The target was the IIB component of an N,N'-diacetylchitobiose-specific phosphotransferase from the Terrabacteria group: MHIVLCCNQGMSTSMLVKKMREAAAKNGVDVQIDAYPISEIEEKAPDAAVILLGPQVRFELNRVKGLFPNIPVESINPQDYGLVRGENVLNHAIELAGK

The starting binder was a 126-residue nanobody: EVQLLESGGGLVQPGGSLRLSCAASGFTLSSYQMSWVRQAPGKGPEWVSGIDPGEGFAYYADSVQGRFTISRDNSKNTLYLQMNSLRAEDTAVYYCARFDPDSDDGDDILLNPDSRGQGTLVTVSS

Here is the predicted structure of the unmutated complex.
Amino acid sequence: MHIVLCCNQGMSTSMLVKKMREAAAKNGVDVQIDAYPISEIEEKAPDAAVILLGPQVRFELNRVKGLFPNIPVESINPQDYGLVRGENVLNHAIELAGK
Amino acid sequence: EVQLLESGGGLVQPGGSLRLSCAASGFTLSSYQMSWVRQAPGKGPEWVSGIDPGEGFAYYADSVQGRFTISRDNSKNTLYLQMNSLRAEDTAVYYCARFDPDSDDGDDILLNPDSRGQGTLVTVSS
Repeated sequence: MHIVLCCNQGMSTSMLVKKMREAAAKNGVDVQIDAYPISEIEEKAPDAAVILLGPQVRFELNRVKGLFPNIPVESINPQDYGLVRGENVLNHAIELAGK
Repeated sequence: EVQLLESGGGLVQPGGSLRLSCAASGFTLSSYQMSWVRQAPGKGPEWVSGIDPGEGFAYYADSVQGRFTISRDNSKNTLYLQMNSLRAEDTAVYYCARFDPDSDDGDDILLNPDSRGQGTLVTVSS
């Protein structure tokens, strides 16, 4: 499954993605995890099972839901983002994708 | 040796302001995701604000959004928290914390004292 994270301009989510990938490997979960700037999301996320927005782009939530009405879209809990809780974010993304 | 030293706490009236500082040594501050966390008396630790490495994008818990500003001065290797419109519920010991990218996923920055400094007490009381 493809999990897409969305950030503002640049690669500010790279550490969270690293921790999510480490948790996936540790738990034997077969996922592809990528982060893209908000400006690229329409091009890069059409195959996503779930789209997660970083806290700095939370204001884009309704617009991104409109772009992908059949894909679950949520903002990342700012605490999990700030504490870089990769396993929590990964597990929540998998739950969302299974709905 | 990695060290974090918080300062700037004190007693302030509701509606007042304080600026907290965190002097970092043993690492380059802008290379790590940094946070402010707080612990109120009789409560568990609470994450307050974070700042990303590199570009330094800031984000906040909903309870402080619009009142607090995290920032850093890379030439002084120092992290700041500007706290405005303070409320009684902001009373806590405030810690700056460094995310260690080499830690296990099970290591919680809120529960690991090695990831933070000694703290600085902020008391908001009329």

The site centered on the target's Pro78–Arg85 stretch, including hydrophobic Tyr81, Leu83 and Val84, along with Ser12, Met15, Lys19 and a loop carrying Gln56. Numbering is sequential along each chain, rather than by an antibody scheme. All structures were computer-generated, and their binding was predicted, not measured. Each mutant was made from, and compared with, the best design so far: the parent.

The first mutant combined Ser35Thr in CDR1 with Asp108Leu in CDR3. Ser35 had grazed target Gly82, while Asp108 formed a salt bridge with target Arg85. In this model, the pair appeared to leave the binder far worse at binding. No reliable pose emerged, so blaming the lost charge pair would be a guess.

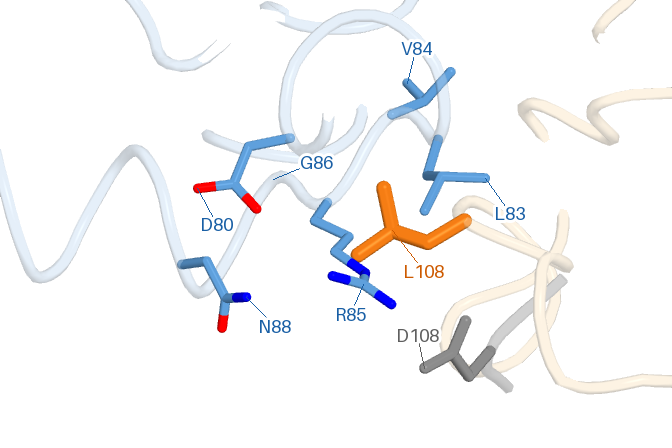
Asp108Leu overlaid on the parent's pose near target Leu83 and Arg85, with the old side chain gray, the new one orange and target residues blue. The close-ups each come from a single predicted structure, whose polar contacts are dashed; the text counts only contacts that most of the models share.

Glu55Asn and Ser103Asp came next. In CDR2, Glu55 had brushed target residues 9–11; in CDR3, Ser103's backbone hydrogen-bonded to target Lys19. The changes seemed to do little to predicted binding. Asn55 stayed peripheral and Asp103 lost the bond, suggesting it was dispensable here.

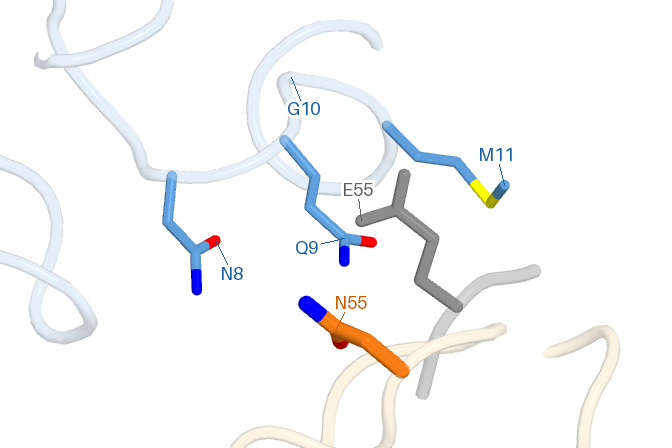
Glu55Asn beside target Asn8, Gln9, Gly10 and Met11.

Phe57Leu and Phe99Val removed two rings, one in CDR2 against target Asn8 and Gln56, the other in CDR3 against target Met15, Lys19 and Val84. According to the prediction, the binder held on about as well. Leu57 kept both partners and Val99 only Val84, so neither ring looked essential.

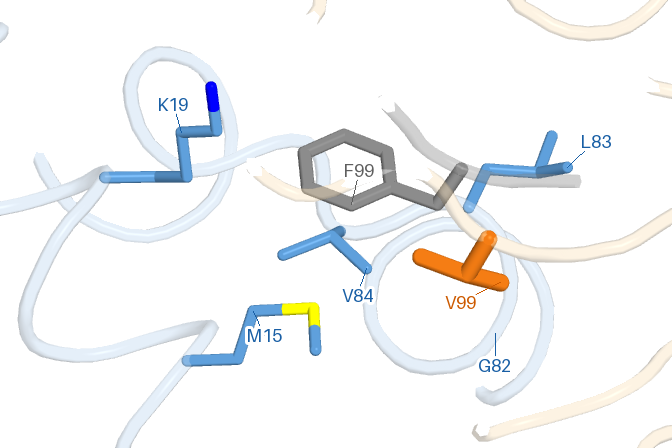
Phe99Val among target Met15, Lys19 and Val84.

Ser35Gly, beside target Gly82, was paired with Asp100Phe, at a CDR3 position lacking a steady partner. With both introduced, binding was expected to weaken sharply. The binder could not be placed reliably. Both Ser35 mutants shared that fate, hinting at a structural role, though neither isolated it.

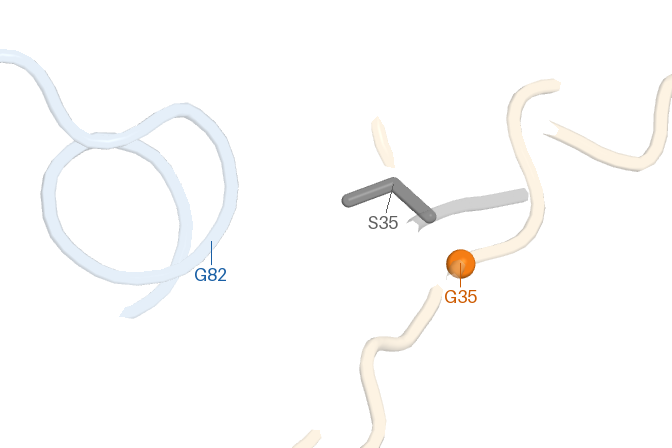
Ser35Gly next to target Gly82.

Tyr59Glu and Asp108Phe replaced a CDR2 ring lying against target Pro55, Gln56, Tyr81 and Gly82, and the partner of target Arg85. Modelled affinity was compromised. The pose shifted, Glu59 hydrogen-bonded to Tyr81 but covered less of the patch, and Phe108 found no lasting contact. Lost packing or the lost salt bridge could have been responsible.

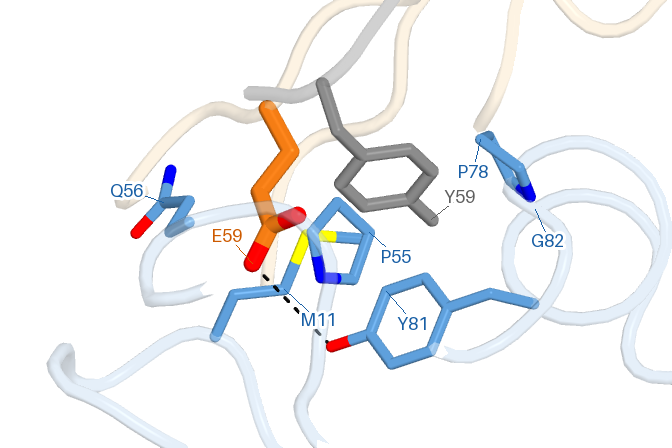
Tyr59Glu with target Pro55, Gln56, Tyr81 and Gly82.

Asp100Gly removed a side chain with no regular target contact. The modelled binder appeared no better or worse. Gly100 only skimmed target Met15 and Lys19, suggesting that the acid had contributed little.

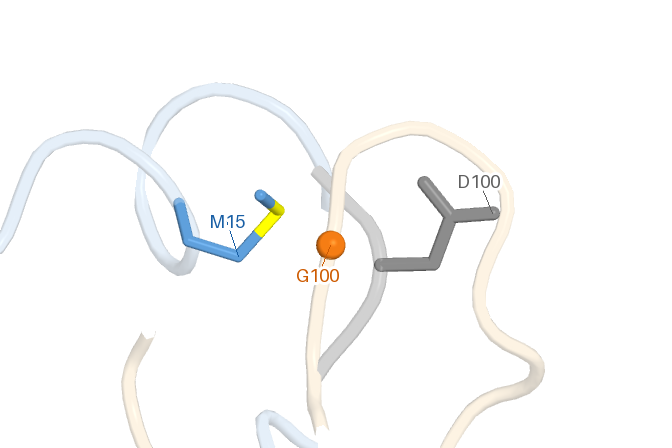
Asp100Gly near target Met15, with the parent overlaid on the mutant's pose.

Gln33Lys in CDR1 came with Ile109Val in CDR3. Gln33 had hydrogen-bonded to target Tyr81's backbone, and Ile109 rested on target Leu83. The changes seemed to help predicted binding, and this mutant became the parent. Lys33 kept that bond, added one to target Ser12 and lay against Gly82 and Val84. Lysine's greasy stem and polar tip plausibly suited this mixed surface, though its effect was not isolated. Val109 stayed on Leu83, and binder Asp107 gained a salt bridge to target Arg85.

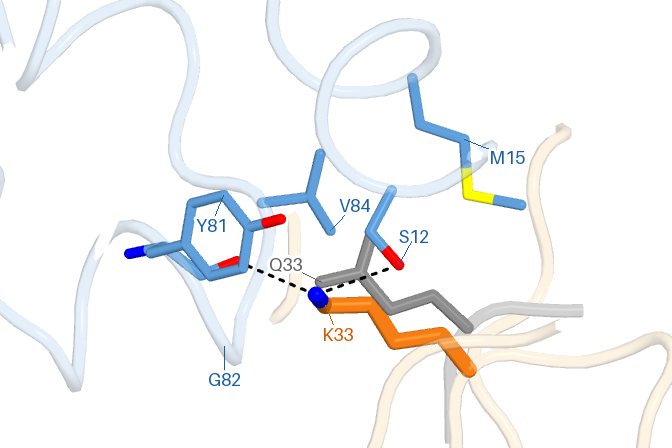
Gln33Lys among target Ser12, Tyr81, Gly82 and Val84.

Phe57Tyr and Gly106Ser altered the ring on target Gln56 and a CDR3 glycine bonded backbone to backbone with target Leu83. The prediction put the binder's hold about level. Tyr57 hydrogen-bonded to target Asn8, while Ser106 traded the backbone bond for contact with target Arg85, perhaps an even exchange.

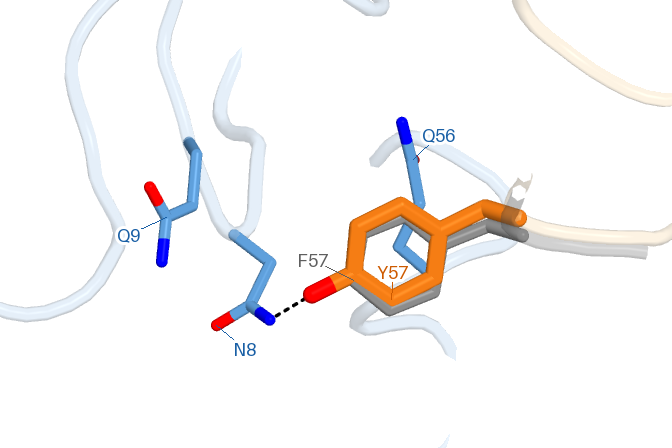
Phe57Tyr beside target Asn8, Gln9 and Gln56.

Phe99Tyr and Asp102Leu changed the ring on target Met15 and Val84 and an acid just reaching target Lys19. With both in place, binding was expected to stay about the same. Tyr99 preserved the packing and Leu102 had no steady partner, so the new groups apparently added little.

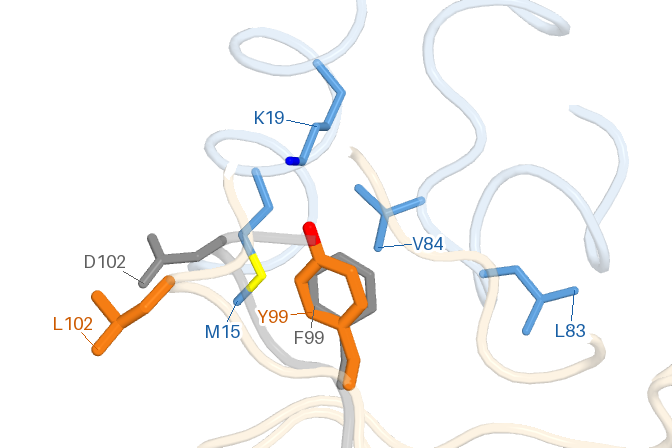
Phe99Tyr and Asp102Leu with target Met15, Lys19 and Val84.

Gly106Pro put a rigid residue at the backbone bond to target Leu83. Computed affinity was roughly conserved. Like serine, proline lost the bond and leaned on target Arg85, which may have compensated.

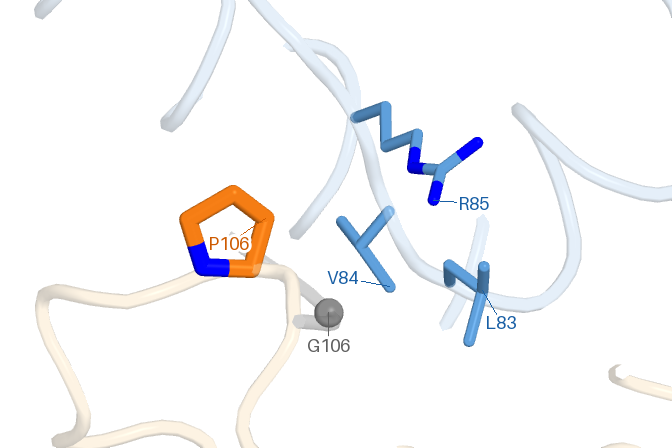
Gly106Pro alongside target Leu83, Val84 and Arg85.

Asp52Thr replaced a CDR2 acid that hydrogen-bonded to target Ser12 and Tyr81. In the model, it left the binder far worse at binding. Thr52 made neither bond and hardly reached Ser12, while binder Lys33 and Tyr59 lost their packing against target Gly82. The carboxylate, able to accept bonds from two hydroxyls, probably anchored this region.

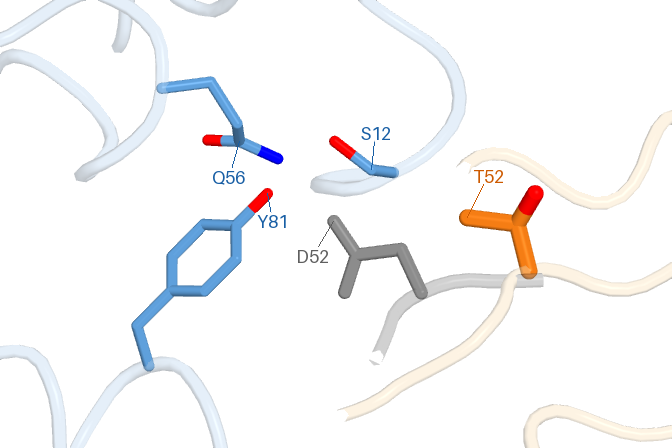
Asp52Thr with target Ser12, Gln56 and Tyr81.

Asp104Trp and Asp105Glu changed CDR3 acids in light contact with target Lys19 and Arg85, respectively. The pair seemed to hurt predicted binding. Trp104 reached target Leu83 and Val84, but Glu105 had no steady partner, and binder Ser103 and Val109 lost contacts. The bulky ring may have rearranged the loop.

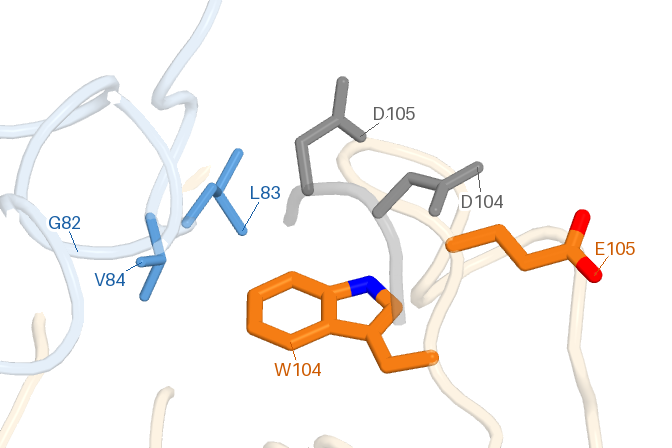
Asp104Trp and Asp105Glu near target Gly82, Leu83 and Val84, with the parent overlaid on the mutant's pose.

Asp104Ile changed only the acid near target Lys19. According to the prediction, it made the binder worse at holding on. Ile104 still grazed Lys19, and binder Asp52 stopped packing against target Tyr81. Both replacements were consistent with a preference for an acid near that lysine.

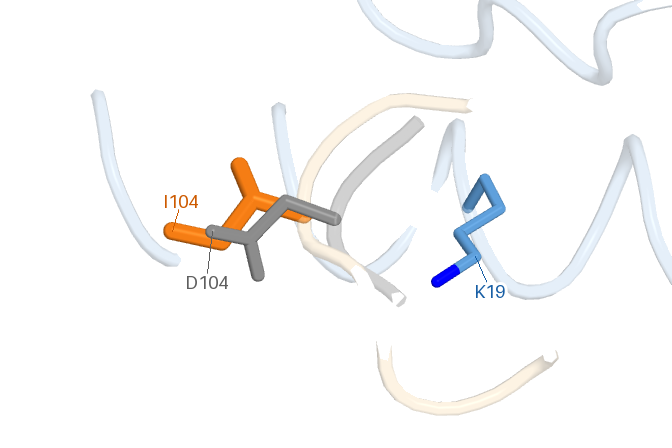
Asp104Ile beside target Lys19.

Phe99Ile swapped the ring on target Met15 and Val84 for a branched side chain. With it introduced, binding was predicted to improve, and it was carried forward. Ile99 only brushed target residues 82–84, but binder Pro101 regained target Met15, and binder Asp62 its salt bridge to target Arg58. Isoleucine may have let the interface settle. Shrinkage alone was an incomplete explanation, since the earlier valine double mutant had brought no gain.

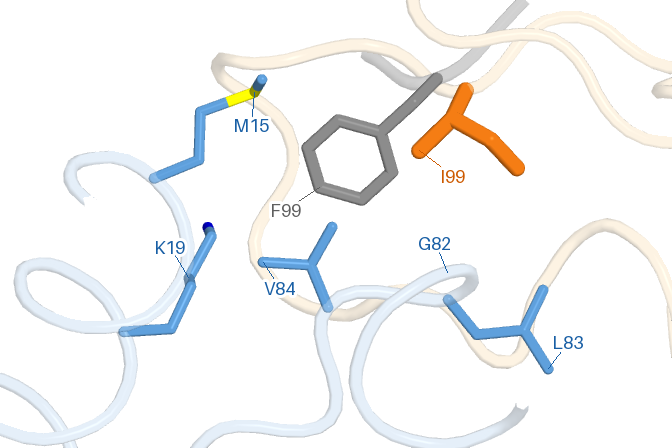
Phe99Ile among target Met15, Gly82, Leu83 and Val84.

Lys33Arg and Phe57Trp enlarged two side chains, the first then against target Gly82 and Val84, the second against target Asn8 and Gln56. Together they compromised predicted affinity. Both kept their partners, and Arg33 added hydrogen bonds to the backbones of target Ser12 and Tyr81, so the contacts did not explain the decline.

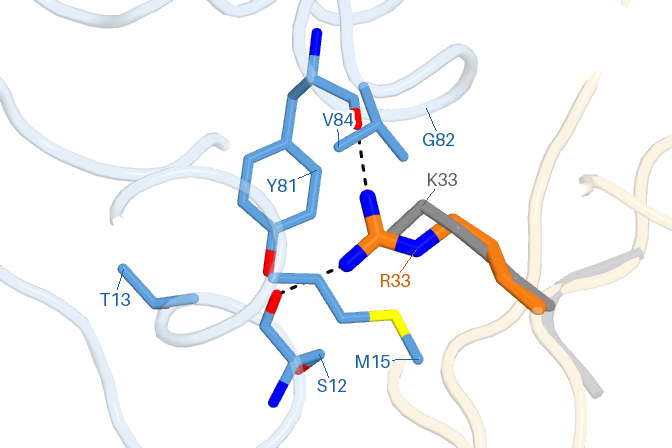
Lys33Arg with target Ser12, Tyr81, Gly82 and Val84.

Ser103Ala and Asp105Asn both lay near target Lys19, which Ser103 bonded through its backbone and Asp105 scarcely reached. The modelled binder appeared better at binding and became the parent. Ala103 kept the bond, which needed no hydroxyl, Asn105 settled against target Arg85, and binder Asp52 regained its bond to target Ser12. Either substitution might have seated the loop better.

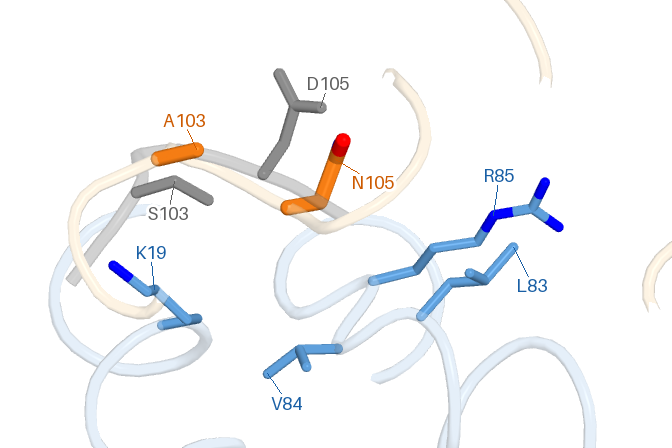
Ser103Ala and Asp105Asn near target Lys19 and Arg85.

Lys33Gln restored the original residue where lysine lay against target Gly82 and Val84, while Asn105Thr altered the contact with target Arg85. The changes seemed to hurt predicted binding greatly. Gln33 bonded to the backbones of target Tyr81 and Gly82 but lost the Val84 contact, and Thr105 disengaged. Either loss could have mattered.

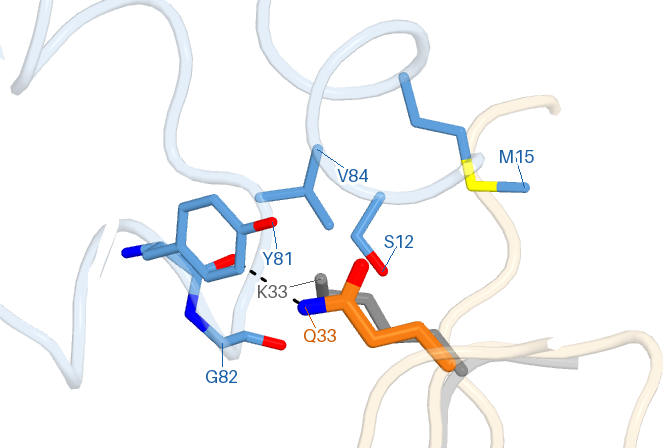
Lys33Gln among target Ser12, Tyr81, Gly82 and Val84.

Gly106Gln revisited the backbone bond to target Leu83. The prediction gave the binder a weaker hold. Gln106 found no stable partner, and binder Asp52 lost its bond to target Ser12. Unlike serine and proline in an earlier parent, glutamine gained no Arg85 contact, which may explain the difference.

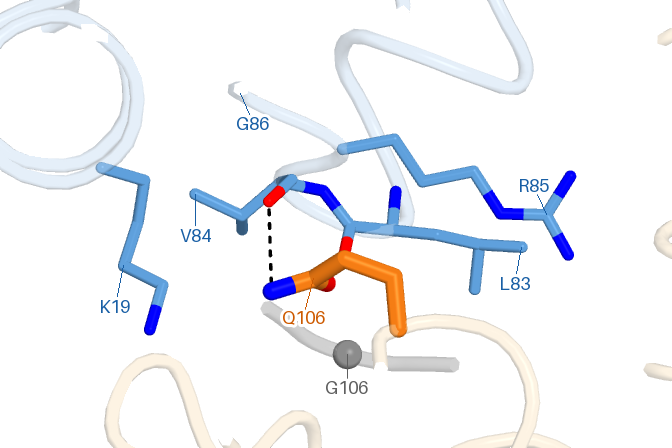
Gly106Gln near target Leu83, Val84 and Arg85, with the parent overlaid on the mutant's pose.

The best design carried Gln33Lys, Phe99Ile, Ser103Ala, Asp105Asn and Ile109Val. Its interface was modelled with confidence, and it was predicted to bind far better than the start: EVQLLESGGGLVQPGGSLRLSCAASGFTLSSYKMSWVRQAPGKGPEWVSGIDPGEGFAYYADSVQGRFTISRDNSKNTLYLQMNSLRAEDTAVYYCARIDPDADNGDDVLLNPDSRGQGTLVTVSS

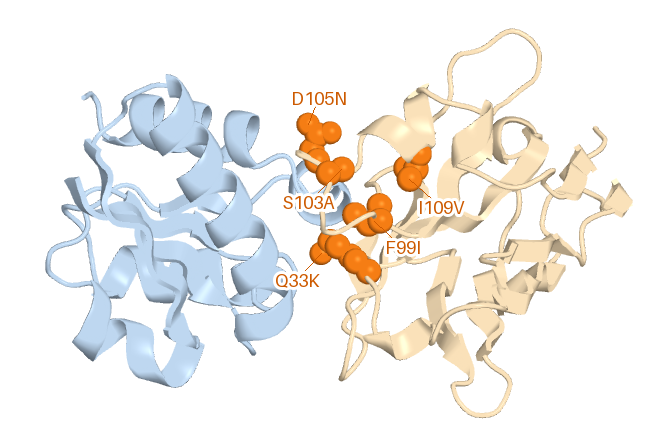
The final complex, with the target pale blue, the binder pale orange and the substituted side chains as orange spheres.

Overall, the predictions favored a polar anchor surrounded by packing. On the binder, that meant Asp52 bonding to target Ser12 and Tyr81, probably Lys33 across target Gly82 and Val84, and isoleucine at 99. Binder Trp47, Tyr59 and Leu110 covered the patch around target Pro78, Tyr81 and Leu83. CDR3 offered backbone bonds to target Lys19 and Leu83, and set its Asn105 and Asp107 against target Arg85. Binder position 57 appeared to tolerate leucine or tyrosine.

The predictions disfavored threonine at binder position 52, large hydrophobic residues at 104 and glutamine at 106. Less certainly, because the substitutions came in pairs, they argued against replacing Lys33, Ser35 or Tyr59, or making 108 hydrophobic.